# Side chains at a nanobody interface with an ABM domain

The target is an ABM domain-containing protein from an unclassified Synechococcus, possibly just one domain of it: MQASSLNEQQILVIASMKIKFAEQERSDFYRVTNTLIQKTIMIENPIQYTCCENINDPTDFTWNETWPSKSALDKHFSSDHVQEWLRWVQPSLIEPIKAIFVETTKTTAL

The starting binder is a nanobody (VHH): DVQLQESGGGLVQAGGSLRLSCAASGSIDEFFMMGWWRQAPGKEREFVARIILGGWTSLADSVKGRFTISIDSAENTLALQMNRLKPEDTAVYYCFAFSAGKYWGQGTQVTVSS

The target site combines helical residues (Lys70, Leu73, Asp74, Phe77, Ser78, Gln83, Leu86, Arg87, Gln90), strand residues (Ile11, Ala99, Phe101, Glu103) and loop residues (Leu93, Pro96, Ile97). Numbering runs sequentially along each chain, without an antibody scheme.

Every structure and binding outcome here is computed, not measured. Each design modifies the best binder so far, the incumbent, and its replacements carry forward only if it ranks higher.

## 1. Positions 53, 58 and 99

This design combines p.Leu53Tyr, p.Ser58Tyr and p.Ser99Asp. CDR2's Leu53 packs against target Ile97, Ala99 and Phe101, while Ser58 (CDR2) and Ser99 (CDR3) graze target Asp74 and Arg87, respectively. The combination is predicted to weaken binding greatly, and no reliable pose emerges. Two bulky tyrosines may crowd the interface, though no replacement is isolated.

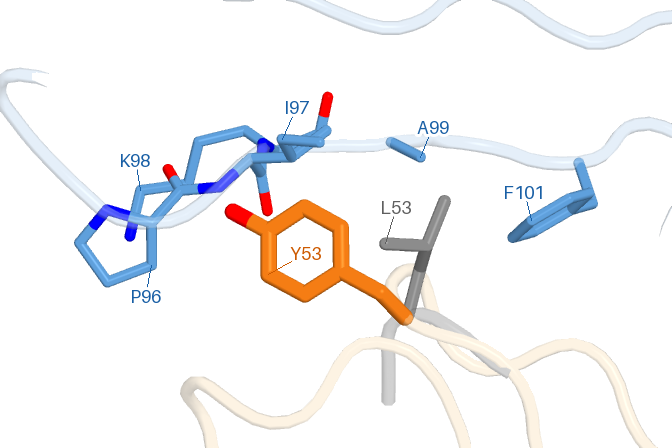
p.Leu53Tyr overlaid on the incumbent's pose near target Ile97, Ala99 and Phe101, with the old side chain gray, the new one orange and target residues blue. These views use one predicted model apiece and draw its polar contacts as dashes; some don't hold up in repeat predictions, and the text doesn't count them.

## 2. Position 52

The replacement p.Ile52Leu alters a CDR2 residue resting on target Phe77. The design is far less likely to bind, by the model, and its placement is uncertain. Since these residues are isomers, shape probably matters: leucine branches farther from the backbone.

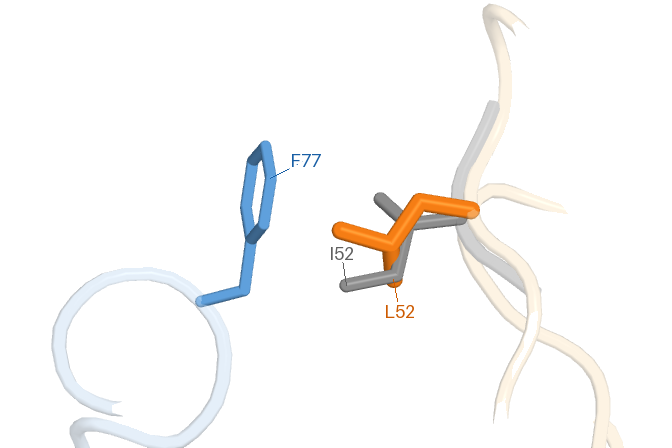
p.Ile52Leu on the incumbent's pose, beside target Phe77.

## 3. Positions 32, 56 and 99

Here p.Phe32Val and p.Trp56Leu accompany p.Ser99Thr, which lies near target Arg87. CDR1's Phe32 covers target Leu86, Gln90, Leu93 and Ile97. CDR2's Trp56 packs against target Ile11, Lys70, Leu73, Phe77 and Phe101 and hydrogen-bonds to Asp74. The design underperforms severely in silico, without a dependable pose. Shrinking two aromatics plausibly sacrifices too much buried surface.

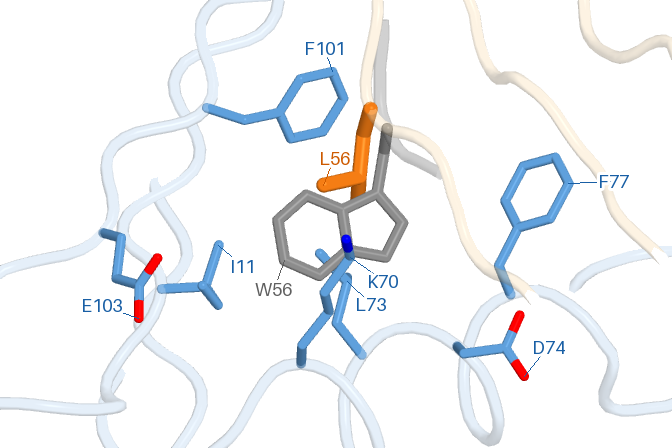
p.Trp56Leu among target Ile11, Leu73, Asp74, Phe77 and Phe101.

## 4. Position 99

With p.Ser99Gly, the binder gives up a side chain that just brushes target Arg87. Predicted binding is essentially unchanged, so the incumbent stays. Glycine lightly touches target Arg87 and Gln90, suggesting that the serine hydroxyl contributes little.

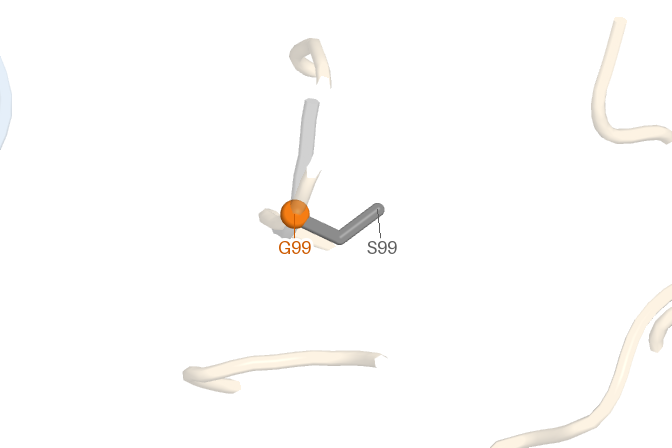
p.Ser99Gly, with no target residue near enough to draw.

## 5. Positions 50, 52 and 98

The replacements are p.Arg50Glu, p.Ile52Val and p.Phe98Ser. Arg50 (CDR2) hydrogen-bonds to target Ser78, Ile52 meets target Phe77, and Phe98 (CDR3) lies against target Gln83, Leu86 and Arg87. Together they are predicted to diminish binding sharply, leaving the complex unresolved. Charge reversal or the lost ring could be responsible; valine's own effect cannot be separated.

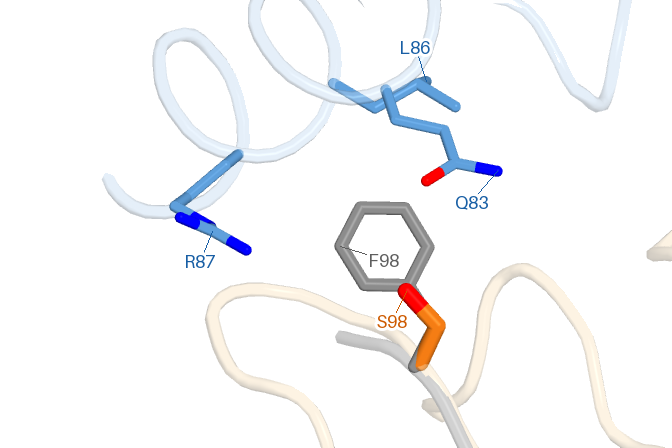
p.Phe98Ser on the incumbent's pose, facing target Gln83, Leu86 and Arg87.

## 6. Position 32

Alone, p.Phe32Arg replaces the ring covering target Leu86, Gln90, Leu93 and Ile97. This binder is predicted to bind far more weakly and finds no convincing orientation. Burying a charge on this mostly nonpolar patch, near target Arg87, is probably costly.

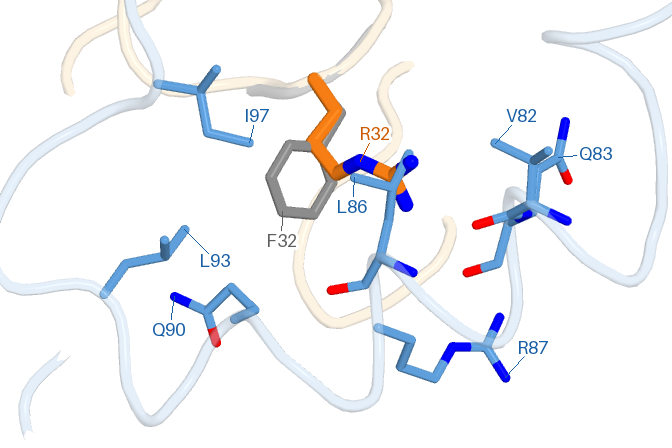
p.Phe32Arg on the incumbent's pose, near target Leu86, Arg87, Leu93 and Ile97.

## 7. Positions 29, 32 and 100

This design carries p.Asp29Ala, p.Phe32Pro and p.Ala100Val. Asp29 (CDR1) skims target Pro96, Phe32 covers the patch around target Leu86, and Ala100 (CDR3) grazes target Arg87 and Gln90. It underperforms in silico.

Ala29 still skims Pro96, but Pro32 retains only Gln90. Val100 packs against target Gln90 and Pro91 and makes a backbone hydrogen bond with Arg87. Binder Met33 gains contact with target Gln83, while binder Lys102 loses its hydrogen bond to that residue. The gains apparently fail to offset the losses.

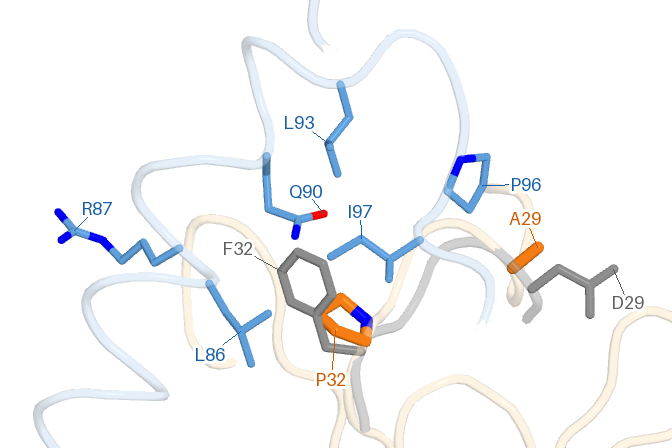
p.Phe32Pro and p.Asp29Ala near target Leu86, Gln90, Leu93, Pro96 and Ile97.

## 8. Positions 32, 58 and 98

Now p.Phe32Leu and p.Phe98Leu replace two rings sharing target Leu86, and p.Ser58Thr alters a light contact with target Asp74. Binding is predicted to weaken substantially.

Leu32 keeps only target Leu86, and Leu98 only target Gln83. Thr58 packs against and hydrogen-bonds to Asp74, but binder Trp56 loses its bond there. Binder Glu30 picks up target Pro96. The leucines seem too small to match the rings' coverage.

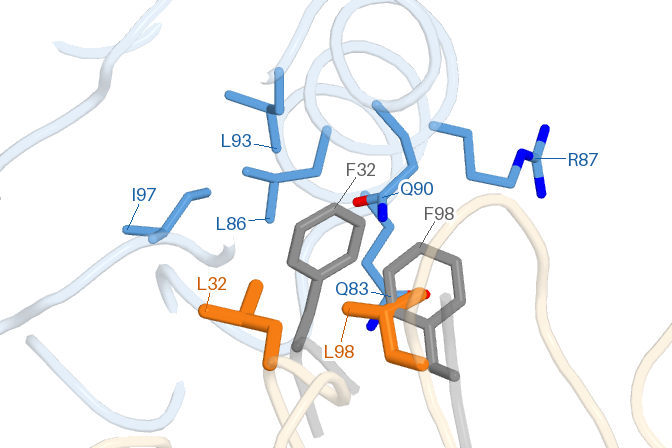
p.Phe32Leu and p.Phe98Leu against target Gln83, Leu86, Arg87 and Ile97.

## 9. Positions 53, 98 and 99

Here p.Leu53Thr, p.Phe98Trp and p.Ser99Thr come together. Leu53 contacts target Ile97, Ala99 and Phe101, Phe98 contacts target Gln83, Leu86 and Arg87, and Ser99 grazes Arg87. By the model, the design is much less likely to bind, and its docking is unreliable. Threonine may underfill position 53, or tryptophan may overfill 98.

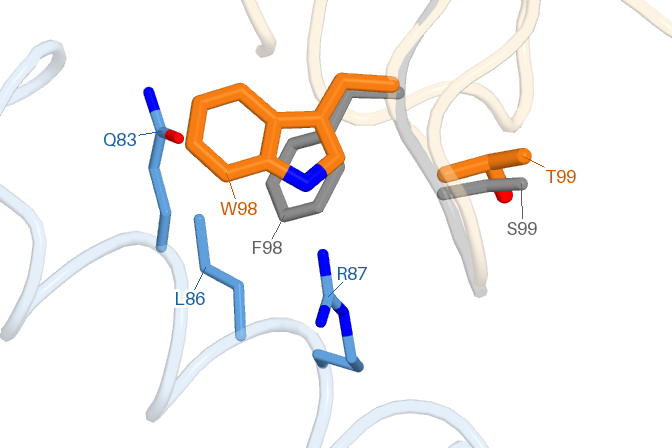
p.Phe98Trp and p.Ser99Thr on the incumbent's pose, by target Gln83, Leu86 and Arg87.

## 10. Positions 32, 52 and 56

The replacements p.Phe32Ile, p.Ile52His and p.Trp56Met affect the ring over target Leu86 and two residues meeting target Phe77. A steep drop in binding is predicted, with no trustworthy pose. Losing two broad aromatic faces while adding a polar ring could disrupt packing in several places.

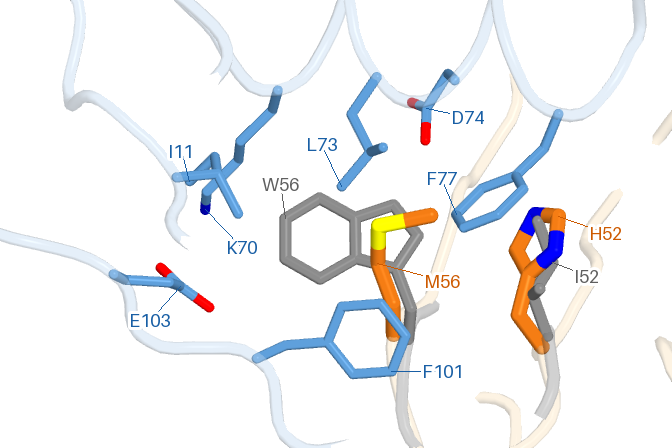
p.Trp56Met and p.Ile52His on the incumbent's pose, around target Leu73, Phe77 and Phe101.

## 11. Positions 29, 50 and 98

This design joins p.Asp29Asn, p.Arg50Ile and p.Phe98Met. The original residues respectively skim target Pro96, hydrogen-bond to Ser78, and pack against Gln83, Leu86 and Arg87. It underperforms heavily in silico, and its position remains uncertain. Isoleucine's side chain cannot hydrogen-bond and methionine lacks a flat face; either might matter.

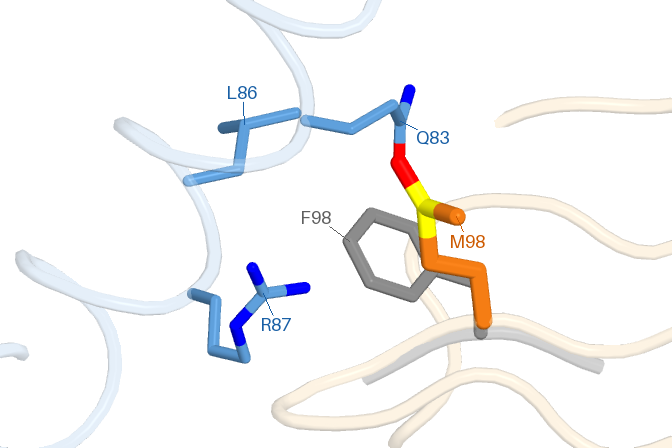
p.Phe98Met beside target Gln83, Leu86 and Arg87.

## 12. Position 56

The single replacement p.Trp56Val removes the indole that spans target helix and strand residues and bonds to Asp74. It is predicted to diminish binding drastically, and the model settles on no pose. Like leucine and methionine, valine probably offers too little surface, and it lacks the indole's hydrogen-bond donor.

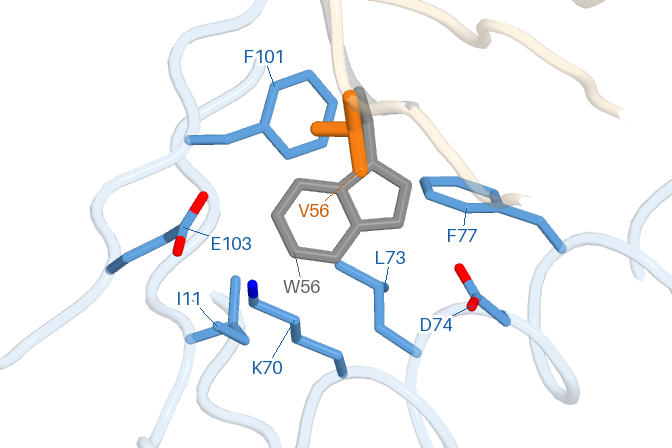
p.Trp56Val on the incumbent's pose, among target Ile11, Leu73, Asp74, Phe77 and Phe101.

## 13. Position 32

With p.Phe32Glu, a carboxylate replaces the ring on target Leu86, Gln90, Leu93 and Ile97. The design is predicted to bind much more weakly, with no credible placement. Both charges have now fared poorly, suggesting that this patch prefers nonpolar cover.

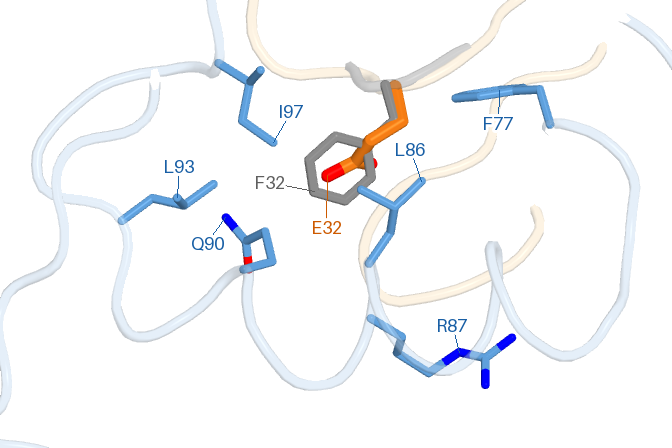
p.Phe32Glu near target Leu86, Arg87, Gln90, Leu93 and Ile97.

## 14. Position 53

Next, p.Leu53Ser changes the contact with target Ile97, Ala99 and Phe101. The model rates this design far less likely to bind and cannot place it reliably. A small hydroxyl side chain presumably leaves the hydrophobic patch uncovered. Tyrosine and threonine, though never isolated, may also fit it poorly.

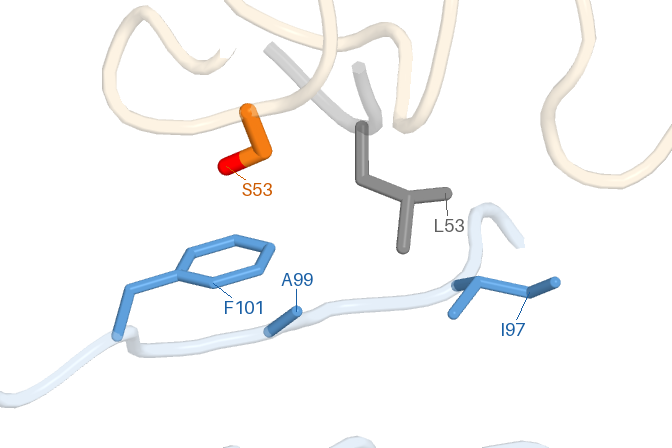
p.Leu53Ser facing target Ile97, Ala99 and Phe101.

## 15. Position 100

The replacement p.Ala100Tyr enlarges a residue grazing target Arg87 and Gln90. It is predicted to weaken binding. Tyrosine packs against target Gln90 and Pro91, as valine did, so the added contacts do not explain the decline.

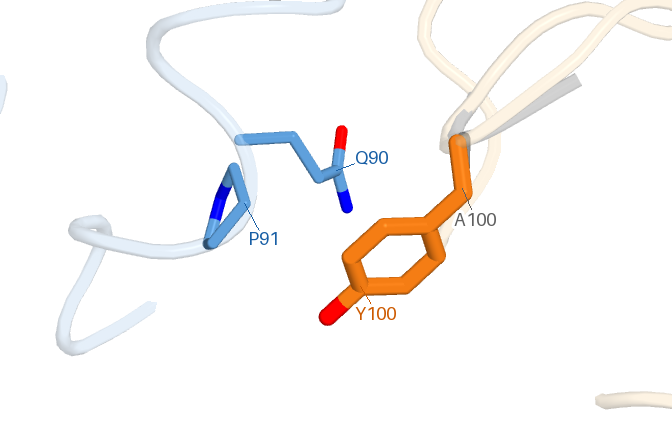
p.Ala100Tyr beside target Gln90 and Pro91.

## 16. Positions 52, 57 and 101

This design combines p.Ile52Val, p.Thr57Ile and p.Gly101Asp. Ile52 rests on target Phe77, while binder Thr57 (CDR2) and Gly101 (CDR3) have no persistent target contact. It outperforms the incumbent in silico, and all three replacements carry forward.

Val52 keeps the Phe77 contact, Ile57 still has no steady partner, and Asp101 forms a salt bridge with target Arg87. Charge pairing is a plausible contributor, although nothing isolates it. Valine shares isoleucine's beta branching, which may explain why it fits where leucine does not.

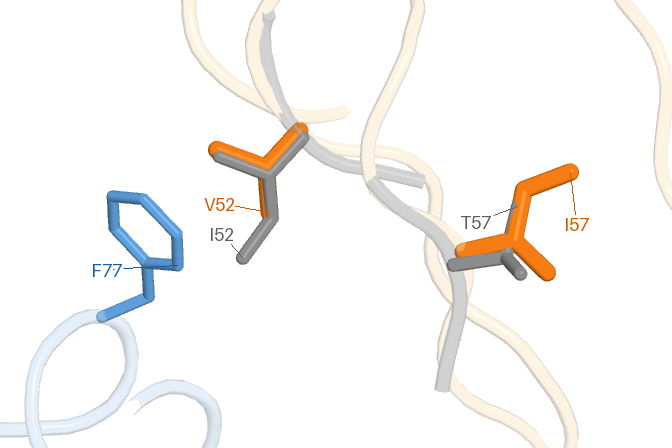
p.Ile52Val and p.Thr57Ile, with target Phe77.

## 17. Position 99

On the new incumbent, p.Ser99Gly removes a side chain brushing target Arg87 and Gln90. It is predicted to strengthen binding and is kept.

Gly99 only grazes Gln90, but binder Phe98 gains packing against Arg87, and binder Arg50 adds a hydrogen bond to the backbone of target Asp74. Glycine's flexibility may help CDR3 settle beside the new salt bridge. The same replacement was neutral in design 4, so its value appears to depend on context.

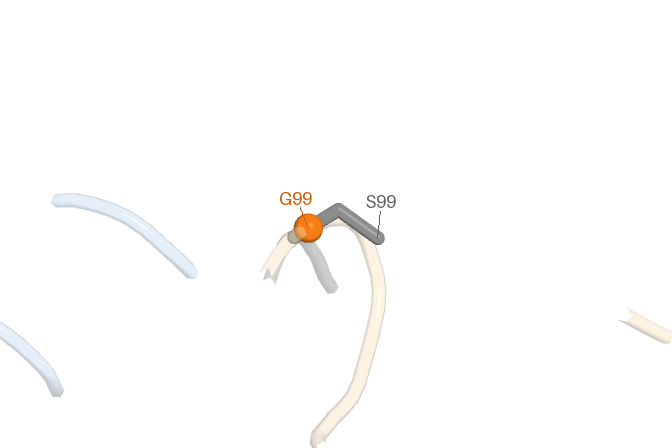
p.Ser99Gly, with no target residue within drawing range.

## What the target wants

The best design overall carries p.Ile52Val, p.Thr57Ile, p.Ser99Gly and p.Gly101Asp. It has a confidently modelled interface and is predicted to bind far more tightly than the starting nanobody: DVQLQESGGGLVQAGGSLRLSCAASGSIDEFFMMGWWRQAPGKEREFVARIVLGGWISLADSVKGRFTISIDSAENTLALQMNRLKPEDTAVYYCFAFGADKYWGQGTQVTVSS

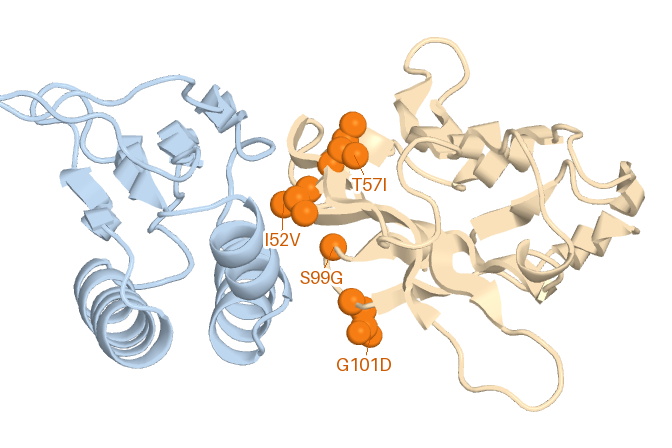
The final complex, with the target pale blue, the binder pale orange and side chains that differ from the start as orange spheres.

The predictions favor a hydrophobic core built from binder Phe32 over target Leu86, Leu93 and Ile97, Leu53 on target Ile97, Ala99 and Phe101, and Trp56 bridging helix and strand. Position 52 appears to need valine or isoleucine against target Phe77. Phenylalanine is also favored at 98, though its alternatives appear only in combinations.

Around this core, the favored design pairs binder Arg50 with target Ser78 and Asp74, Ser58 with Asp74, Lys102 with Gln83, and Asp101 with Arg87. That aspartate may also ease repulsion between Lys102 and Arg87. Glycine suits position 99 in this setting.

The predictions argue against charge at 32, shrinking 53 or 56, leucine at 52 and added bulk at 100.